Student: The target is an F-box/LRR-repeat protein from Pentapetalae.

Target sequence: MPSISKPYSVFSSIAMNCKNFRELKVMGPINLSFVQVLVQLLPDLKVISLRCNSIDQDALITILDKMESLEVLNISHSYLLRQETIIVKELDKTIMNKASKLKRFITCMERDTCVMCQRTEEDEGIMRWYKYEEGLWKADEVASLHL

Starting minibinder: MSDIDLAGLRRDAERSGIAFVFDEAEGEQRARFYLPKDPSRPPDEDDYSDFPFVIEIRQPIPR

The two are predicted to dock like this:
């Protein structure tokens, strides 16, 4: 992630101008630097959707460790990276234990059978969120976020 | 009444060169930010490959 100045500006503006919101969706590569800014500026989130993304494993762990108010986390069709390059094939026990506090941990990492998982891995991000409807909340996300 | 200071969000996005869309439908508010790959180039709202990050917040409209 070359620059975090733009995410910092957006999260700062949200924190200043949106006192009661608790639900965030992000489309884009999720690395540790991005998540550190997110946790710093928006610590009270209840719902985060990172559907159809590239997610660094240490970034995911940081969300689970630091977002104390988090109730719903969607990482469906995302692929995890260790050491920025190694694709993690499944969620390990440590992550599942940390996620047990959530009301809903929504996952799909079925690279062999799921077209959306395959497309996320094949897509280099140029057309992903329009081509696969990645930029909008999906019906299953809307239902799961009705708290 | 909206819990979102729309004027503040729009002003901050404009100052930072971030495209901003707000909509309000079916009992919720959604604010979406399109973060450009190259902030020196005007964003093309119809070419989403220019936006490596999209950030969206939503909330129910207060009664």
């Amino acid at each position: 992630m070359p620059s975090i100045s733009k995410p910092y500006s957006v999260f700062s503006s949200i924190a200043m101008n949106c006192k009661n919101f608790r639900e965030l969706k992000v489309m884009g590569p999720i690395n540790l630097s991005f998540v550190q800014v997110l946790v710093q500026l928006l610590p009270d989130l209840k719902v985060i959707s990172l559907r159809c993304n590239s997610i660094d494993q240490d970034a995911l762990i940081t969300i689970l460790d630091k977002m104390e108010s988090l109730e719903v986390l969607n990482i469906s069709h995302s692929y995890l990276l260790r050491q920025e390059t190694i694709i993690v094939k499944e969620l390990d026990k440590t992550i599942m234990n940390k996620a047990s506090k959530l009301k809903r941990f929504i996952t799909c990492m079925e690279r062999d059978t799921c077209v959306m998982c395959q497309r996320t891995e094949e897509d280099e991000g140029i057309m992903r969120w329009y081509k696969y409807e990645e930029g909008l909340w999906k019906a299953d996300e809307v239902a799961s976020l009705h708290l | 009444m909206s819990d979102i200071d729309l004027a503040g969000l729009r002003r901050d996005a404009e100052r930072s060169g971030i495209a901003f869309v707000f909509d309000e439908a079916e009992g919720e508010q959604r604010a979406r930010f399109y973060l450009p790959k190259d902030p020196s180039r005007p964003p093309d709202e119809d070419d989403y490959s220019d936006f490596p990050f999209v950030i969206e917040i939503r909330q129910p409209i207060p009664r």

Tutor: Every structure and outcome here comes from computer prediction, with nothing measured in an assay.

Student: What does I18V/E56D do in the first round?

Tutor: The binder's Ile18 rests on the target's Lys6 and Val10. Its Glu56, in strand 3, pairs backbones with target Lys25 and hydrogen-bonds to Trp137. The edits are predicted to be neutral, so the parent, our best design so far, stays. Val18 gives up Lys6, but Asp56 keeps both interactions, suggesting that a shorter acid can serve here.

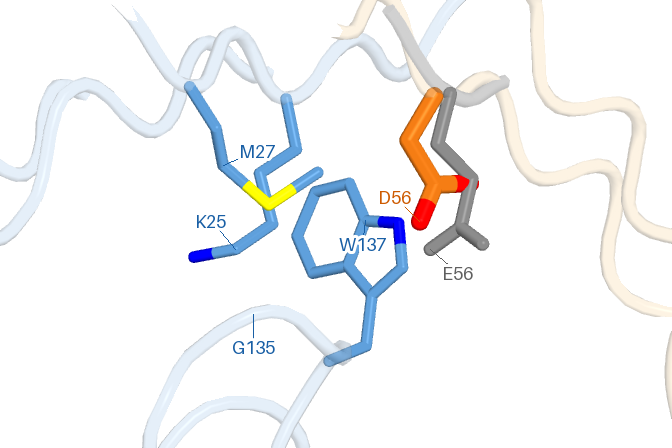
E56D beside target Lys25 and Trp137, with the old side chain gray, the new one orange and target residues blue. The close-ups each come from a single predicted structure, whose polar contacts are dashed; a bond that most other predictions lack is treated as absent in the text.

Student: And I4V/I55V?

Tutor: Ile4, in a binder loop, touches target Cys18, while Ile55 in strand 3 covers target Val10, Phe11 and Val26. Together the edits are predicted to diminish binding. Val4 trades Cys18 for Phe21, and Val55 trades Val26 for Leu24. Smaller side chains may fill these hydrophobic spots less well, though either edit could be responsible.

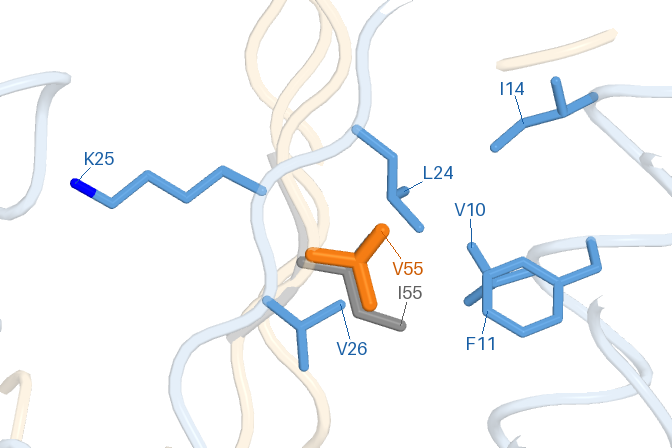
I55V among target Val10, Phe11, Leu24 and Val26.

Student: How about L9F/P39Y?

Tutor: Leu9 in the binder's first helix lies against target Ser13, Ile14, Asn17 and Cys18, and its loop residue Pro39 grazes target Lys6. This pair is predicted to be deleterious. Phe9 keeps the same neighbors and Tyr39 leans on Lys6, so the contacts offer no explanation.

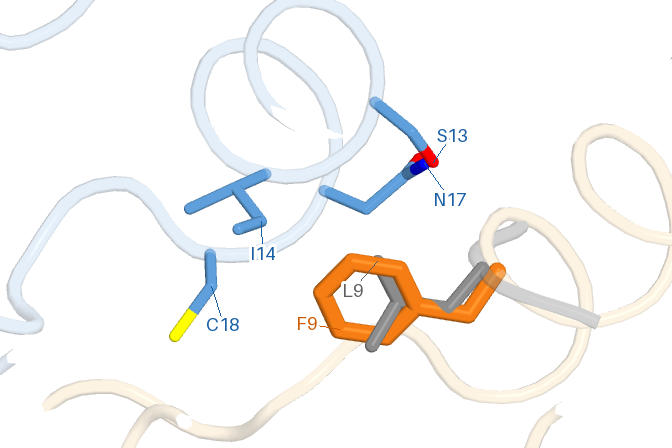
L9F with target Ser13, Ile14, Asn17 and Cys18.

Student: What happens with D5N/F53Y?

Tutor: Both are binder loop positions. Asp5 makes a backbone hydrogen bond with target Asn17, and Phe53 sits against target Gly28, Pro29 and Phe34. The combination is predicted to boost binding and becomes the parent. Asn5 adds a further hydrogen bond to Asn17. Tyr53 retains the ring contacts, reaches Val26 and hydrogen-bonds to the backbone of Pro29. Each plausibly adds a polar anchor without sacrificing packing, but their shares can't be separated.

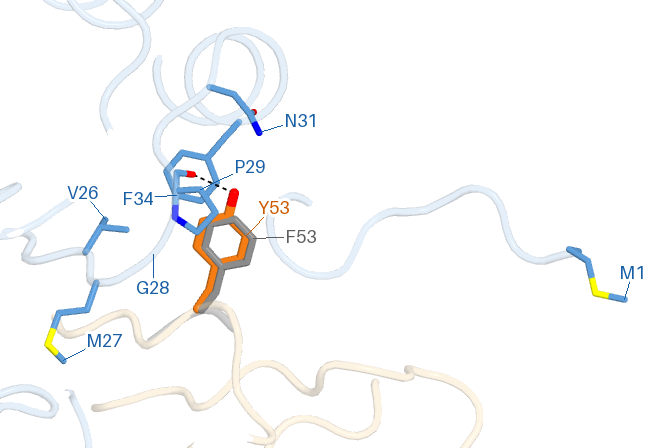
F53Y near target Val26, Gly28, Pro29 and Phe34.

Student: What does R32V do to this parent?

Tutor: Arg32, in the binder's second strand, touches target Gly135. Replacing it is predicted to diminish binding. Val32 meets Leu136 instead, and new backbone hydrogen bonds elsewhere don't compensate. Perhaps arginine's length or charge suits this spot.

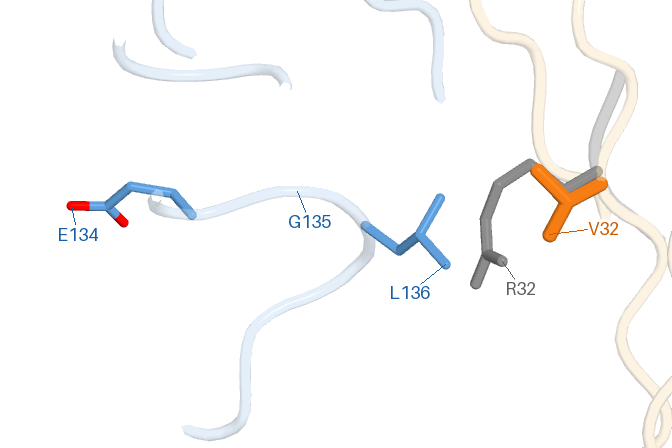
R32V beside target Glu134, Gly135 and Leu136.

Student: And I4M/D50P?

Tutor: The binder's Ile4 contacts target Cys18, while its loop residue Asp50 has no consistent partner in this parent. The predicted effect is neutral, and neither edit is kept. Met4 still touches Cys18 and Pro50 finds no partner, so one hydrophobic chain seems simply to stand in for another.

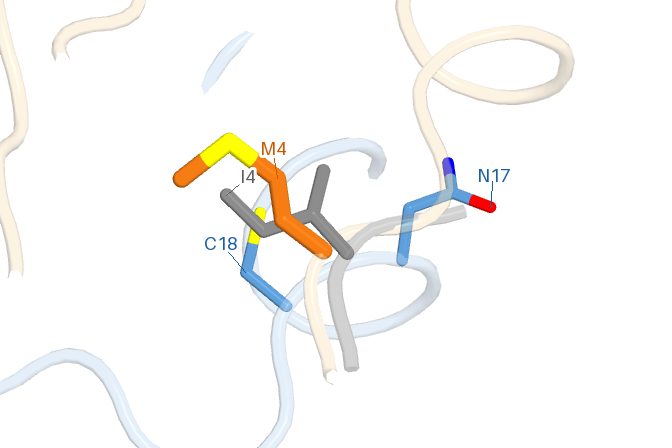
I4M next to target Asn17 and Cys18.

Student: Where does D12S/R58W lead?

Tutor: Asp12 in the binder's first helix hydrogen-bonds to target Ser13 and Asn17. Arg58 in strand 3 lies against target Trp137 and forms both a backbone hydrogen bond and a salt bridge with Glu23. The edits are predicted to be deleterious. Ser12 loses Asn17. Trp58 reaches Leu147 but forfeits both bonds to Glu23, and binder Gln59 lets go of target Phe21. Extra hydrophobic contact apparently can't replace that polar network.

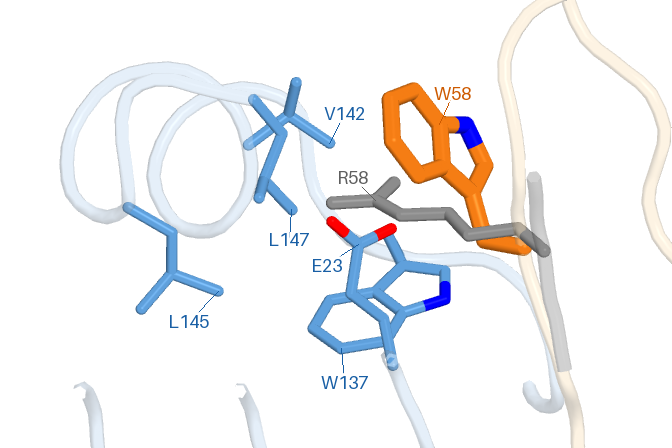
R58W with target Glu23, Trp137 and Leu147.

Student: What about N5H/R32H?

Tutor: The binder's Asn5 bonds to target Asn17 through backbone and side chain, and its Arg32 rests on target Gly135. Swapping both for histidine is predicted to diminish binding. His5 keeps the backbone bond but loses the other, and His32 only brushes Gly135. Binder Ile57 and Gln59 also lose their respective contacts with target Cys18 and Phe21. Any of these losses might contribute.

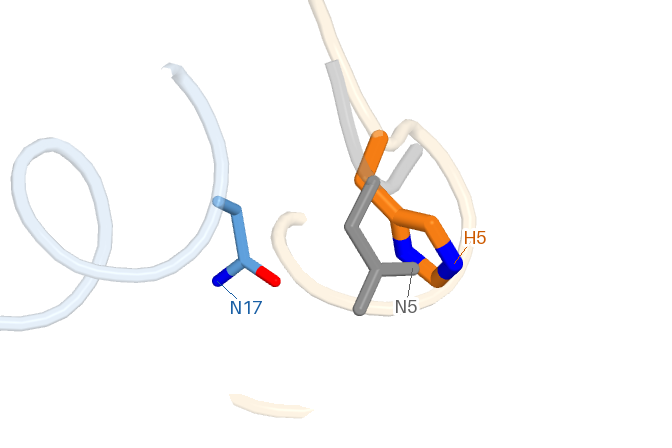
N5H beside target Asn17.

Student: How does Y48K/I55Y fare?

Tutor: Tyr48 in the binder's second helix touches target Tyr130, and Ile55 nestles among target Val10, Phe11, Val26 and Phe34. The prediction is deleterious. Lys48 has no stable contact, Tyr55 extends to Pro7, and the binder shifts, costing its Tyr53 the Pro29 hydrogen bond and the Phe34 contact. Tyrosine may be too bulky at 55, although losing Tyr48 could matter too.

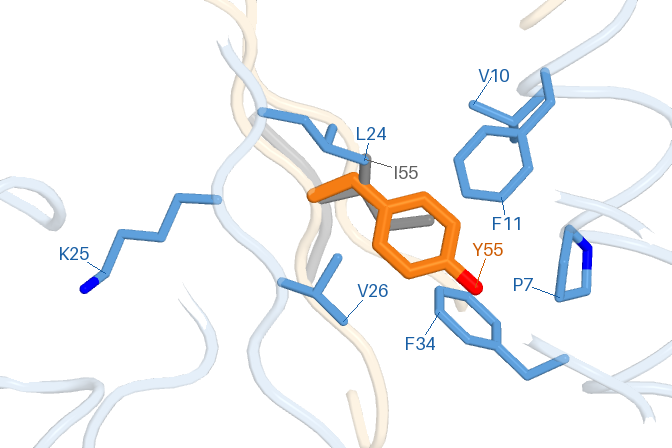
I55Y among target Pro7, Val10, Phe11, Val26 and Phe34.

Student: And S16A/P42D?

Tutor: Ser16 in the binder's first helix hydrogen-bonds through its backbone to target Lys6, while Pro42 is in a loop without lasting target contact. These edits are predicted to be neutral and aren't carried forward. Ala16 preserves the bond, which needs no hydroxyl, and Asp42 remains unengaged.

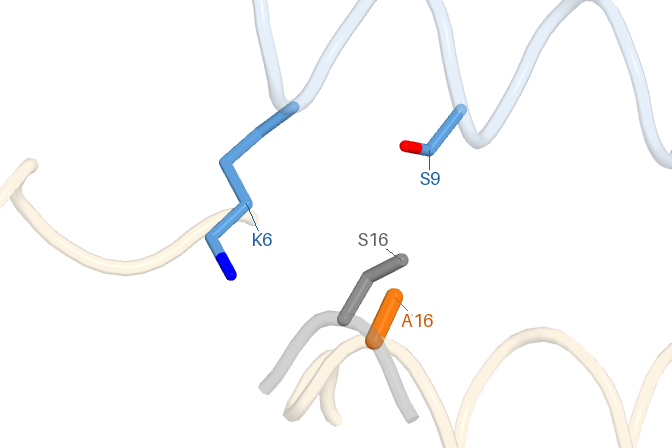
S16A near target Lys6 and Ser9.

Student: What does I4F do?

Tutor: The binder's Ile4 has target Cys18 as its partner. This edit is predicted to be beneficial, and it joins the parent. Phe4 touches both Cys18 and Phe21, although binder Leu9 loses target Ser13. Valine reached only Phe21 and methionine only Cys18, so the ring probably helps by spanning the whole hydrophobic patch.

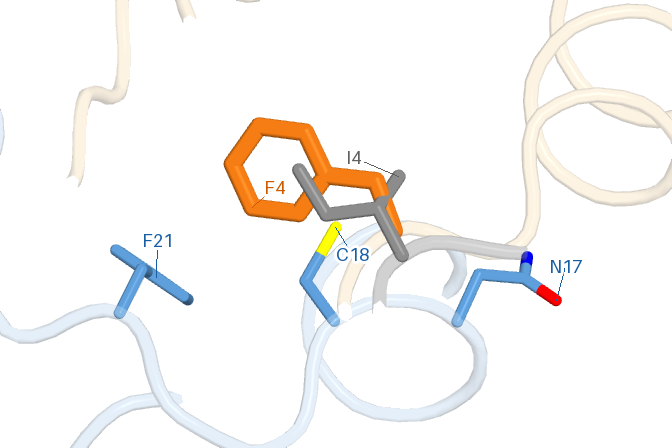
I4F with target Asn17, Cys18 and Phe21.

Student: How about M1Q/L35I?

Tutor: Met1, at the binder's tip, makes no regular target contact, and its loop residue Leu35 now just skims target Lys6. The pair is predicted to diminish binding. Gln1 stays free, and Ile35 settles against Lys6, Pro7 and Val10. Meanwhile binder Asp50, which touches Lys6 in this parent, loses it, and binder Phe51 loses Lys6 and Pro7. That exchange may be unfavorable, but I can't assign it to either edit.

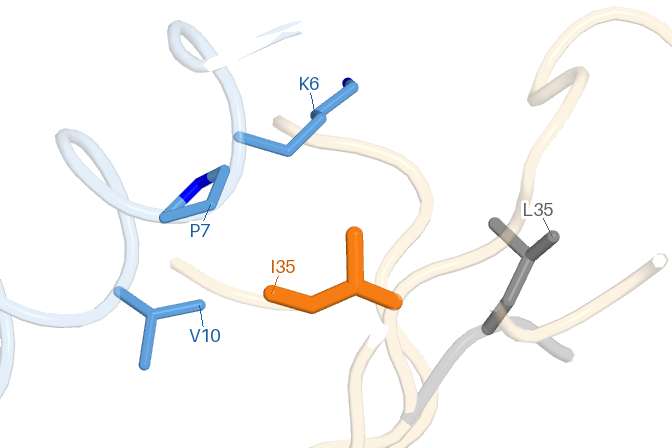
L35I beside target Lys6, Pro7 and Val10.

Student: And E56I?

Tutor: The binder's Glu56 pairs with the backbone of target Lys25 and hydrogen-bonds to Trp137. Isoleucine here is predicted to be deleterious. It keeps the backbone pairing and touches Lys25, Gly135 and Trp137, but its side chain cannot hydrogen-bond. Aspartate kept the Trp137 bond in a neutral round, so an acceptor seems to matter more than added packing.

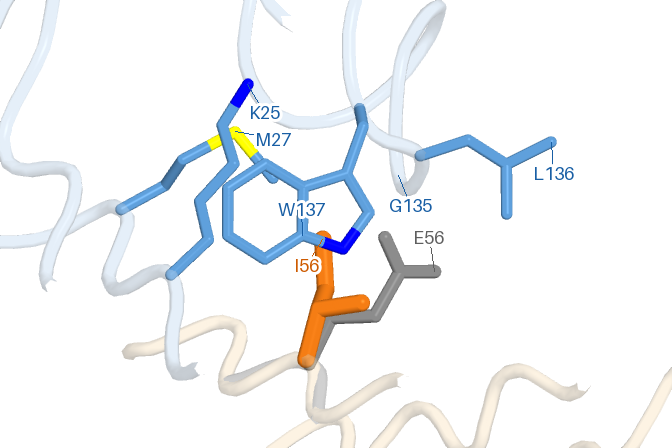
E56I near target Lys25, Gly135 and Trp137.

Student: What about M1Q by itself?

Tutor: Binder Met1 has no steady partner on the target, yet the edit is predicted to diminish binding. Gln1 has none either, so local contacts don't explain it. Binder Asp50 and Phe51 again leave target Lys6, as they also do with E56I, so that shift isn't specific to this edit. The result does mean we can't blame L35I for the earlier loss.

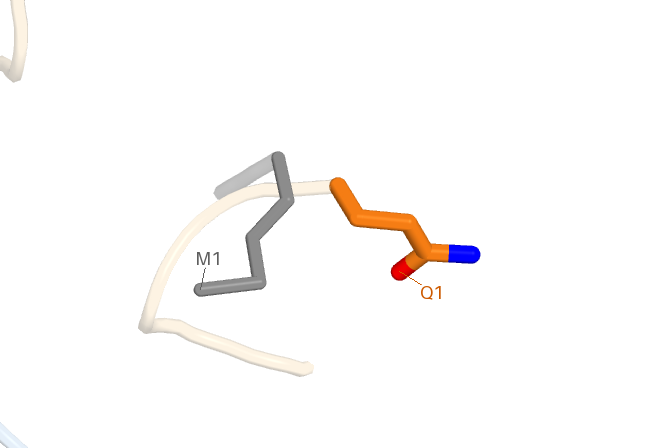
M1Q, with no target residue near enough to be drawn.

Student: What comes of Y48E/V54I?

Tutor: In this parent, binder Tyr48 has no consistent contact. Val54 in strand 3 pairs backbones with target Met27 and touches Lys131 and Tyr132. A deleterious effect is predicted. Glu48 gains a salt bridge to target Arg128, while Ile54 keeps the pairing but trades Tyr132 for packing on Met27. Binder Asp50 and Phe51 leave Lys6 here too. The new charge pair seems insufficient to offset the other changes.

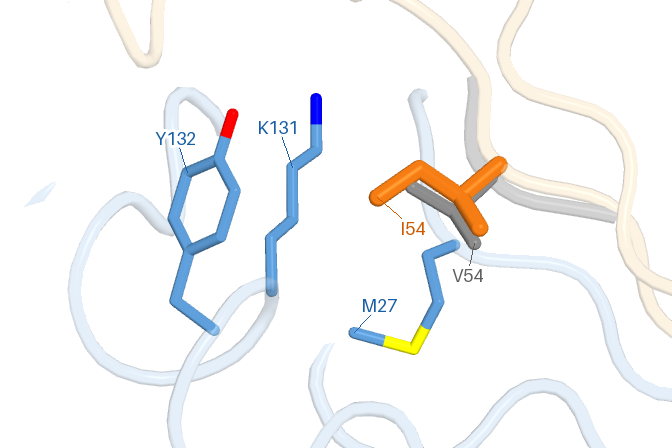
V54I with target Met27, Lys131 and Tyr132.

Student: And I57T?

Tutor: Ile57, in the binder's third strand, sits among target Ile14, Cys18 and Phe21. The edit is predicted to diminish binding sharply. Thr57 keeps Ile14 and Phe21 but loses Cys18, and binder Asp3 lets go of target Asn20. Threonine is branched like isoleucine but smaller and polar, so it likely underfills the site and puts a hydroxyl in greasy surroundings.

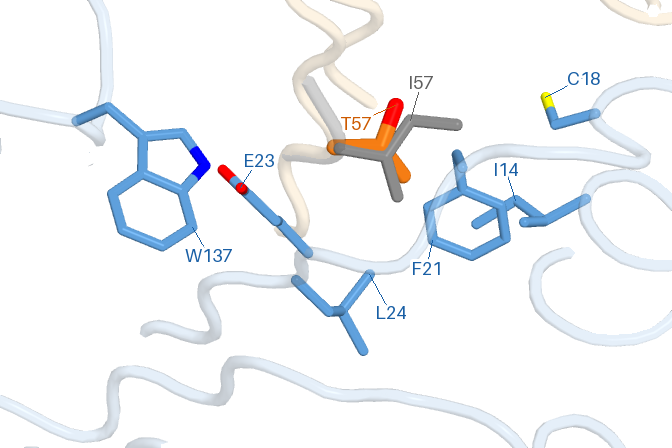
I57T among target Ile14, Cys18 and Phe21.

Student: What about I57T/I61L?

Tutor: Binder Ile57 starts from that same hydrophobic site, and Ile61, in the tail, has no persistent target contact. This is predicted to be strongly deleterious. Leu61 finds no partner. Thr57 hydrogen-bonds to the backbone of target Glu23, but of its former neighbors keeps only Phe21. Even with that bond, threonine appears a poor substitute for nonpolar bulk.

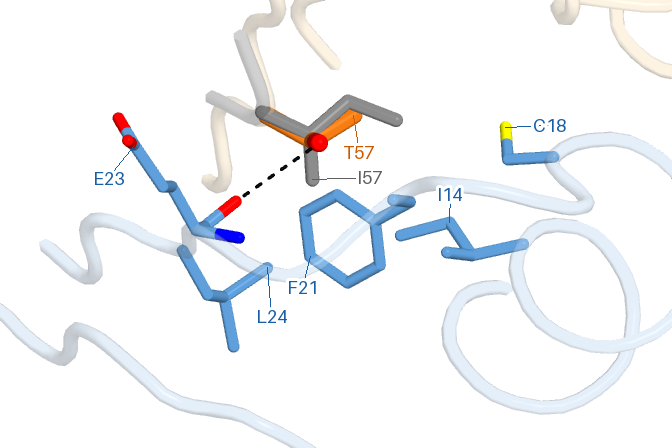
I57T in the I57T/I61L design, with target Ile14, Cys18, Phe21 and Glu23.

Student: Which design comes out best overall?

Tutor: The one carrying I4F/D5N/F53Y. It is predicted to bind far better than the start, with a confidently modelled interface.

Final sequence: MSDFNLAGLRRDAERSGIAFVFDEAEGEQRARFYLPKDPSRPPDEDDYSDFPYVIEIRQPIPR

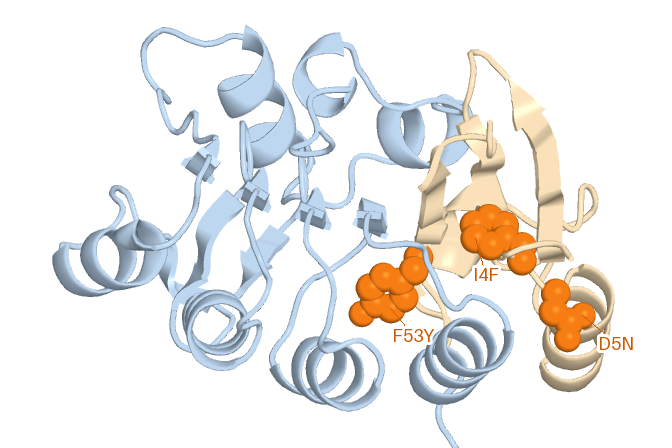
The final complex, with the target pale blue, the binder pale orange and side chains that differ from the start as orange spheres.

Student: So what does this target want from a binder?

Tutor: The predictions favor a strand whose positions 54, 56 and 58 pair with the backbone of target Met27, Lys25 and Glu23, with hydrophobic side chains between them. Isoleucine at 57, against target Ile14, Cys18 and Phe21, is the clearest preference. Isoleucine also suits 55, though its smaller and larger replacements only appear alongside other edits. Position 56 favors an acid that hydrogen-bonds to target Trp137, and 58 probably an arginine for Glu23.

Around that strand, the predictions favor phenylalanine at binder position 4, spanning target Cys18 and Phe21. They also favor the combination of Asn5 and Tyr53, hydrogen-bonded to target Asn17 and the Pro29 backbone. Binder Asp12, Arg32 and, for unclear reasons, Met1 look worth keeping.

They argue against putting a small polar residue into the hydrophobic site at 57, trading hydrogen bonds or salt bridges for bulk, and assuming that a new contact means an improvement.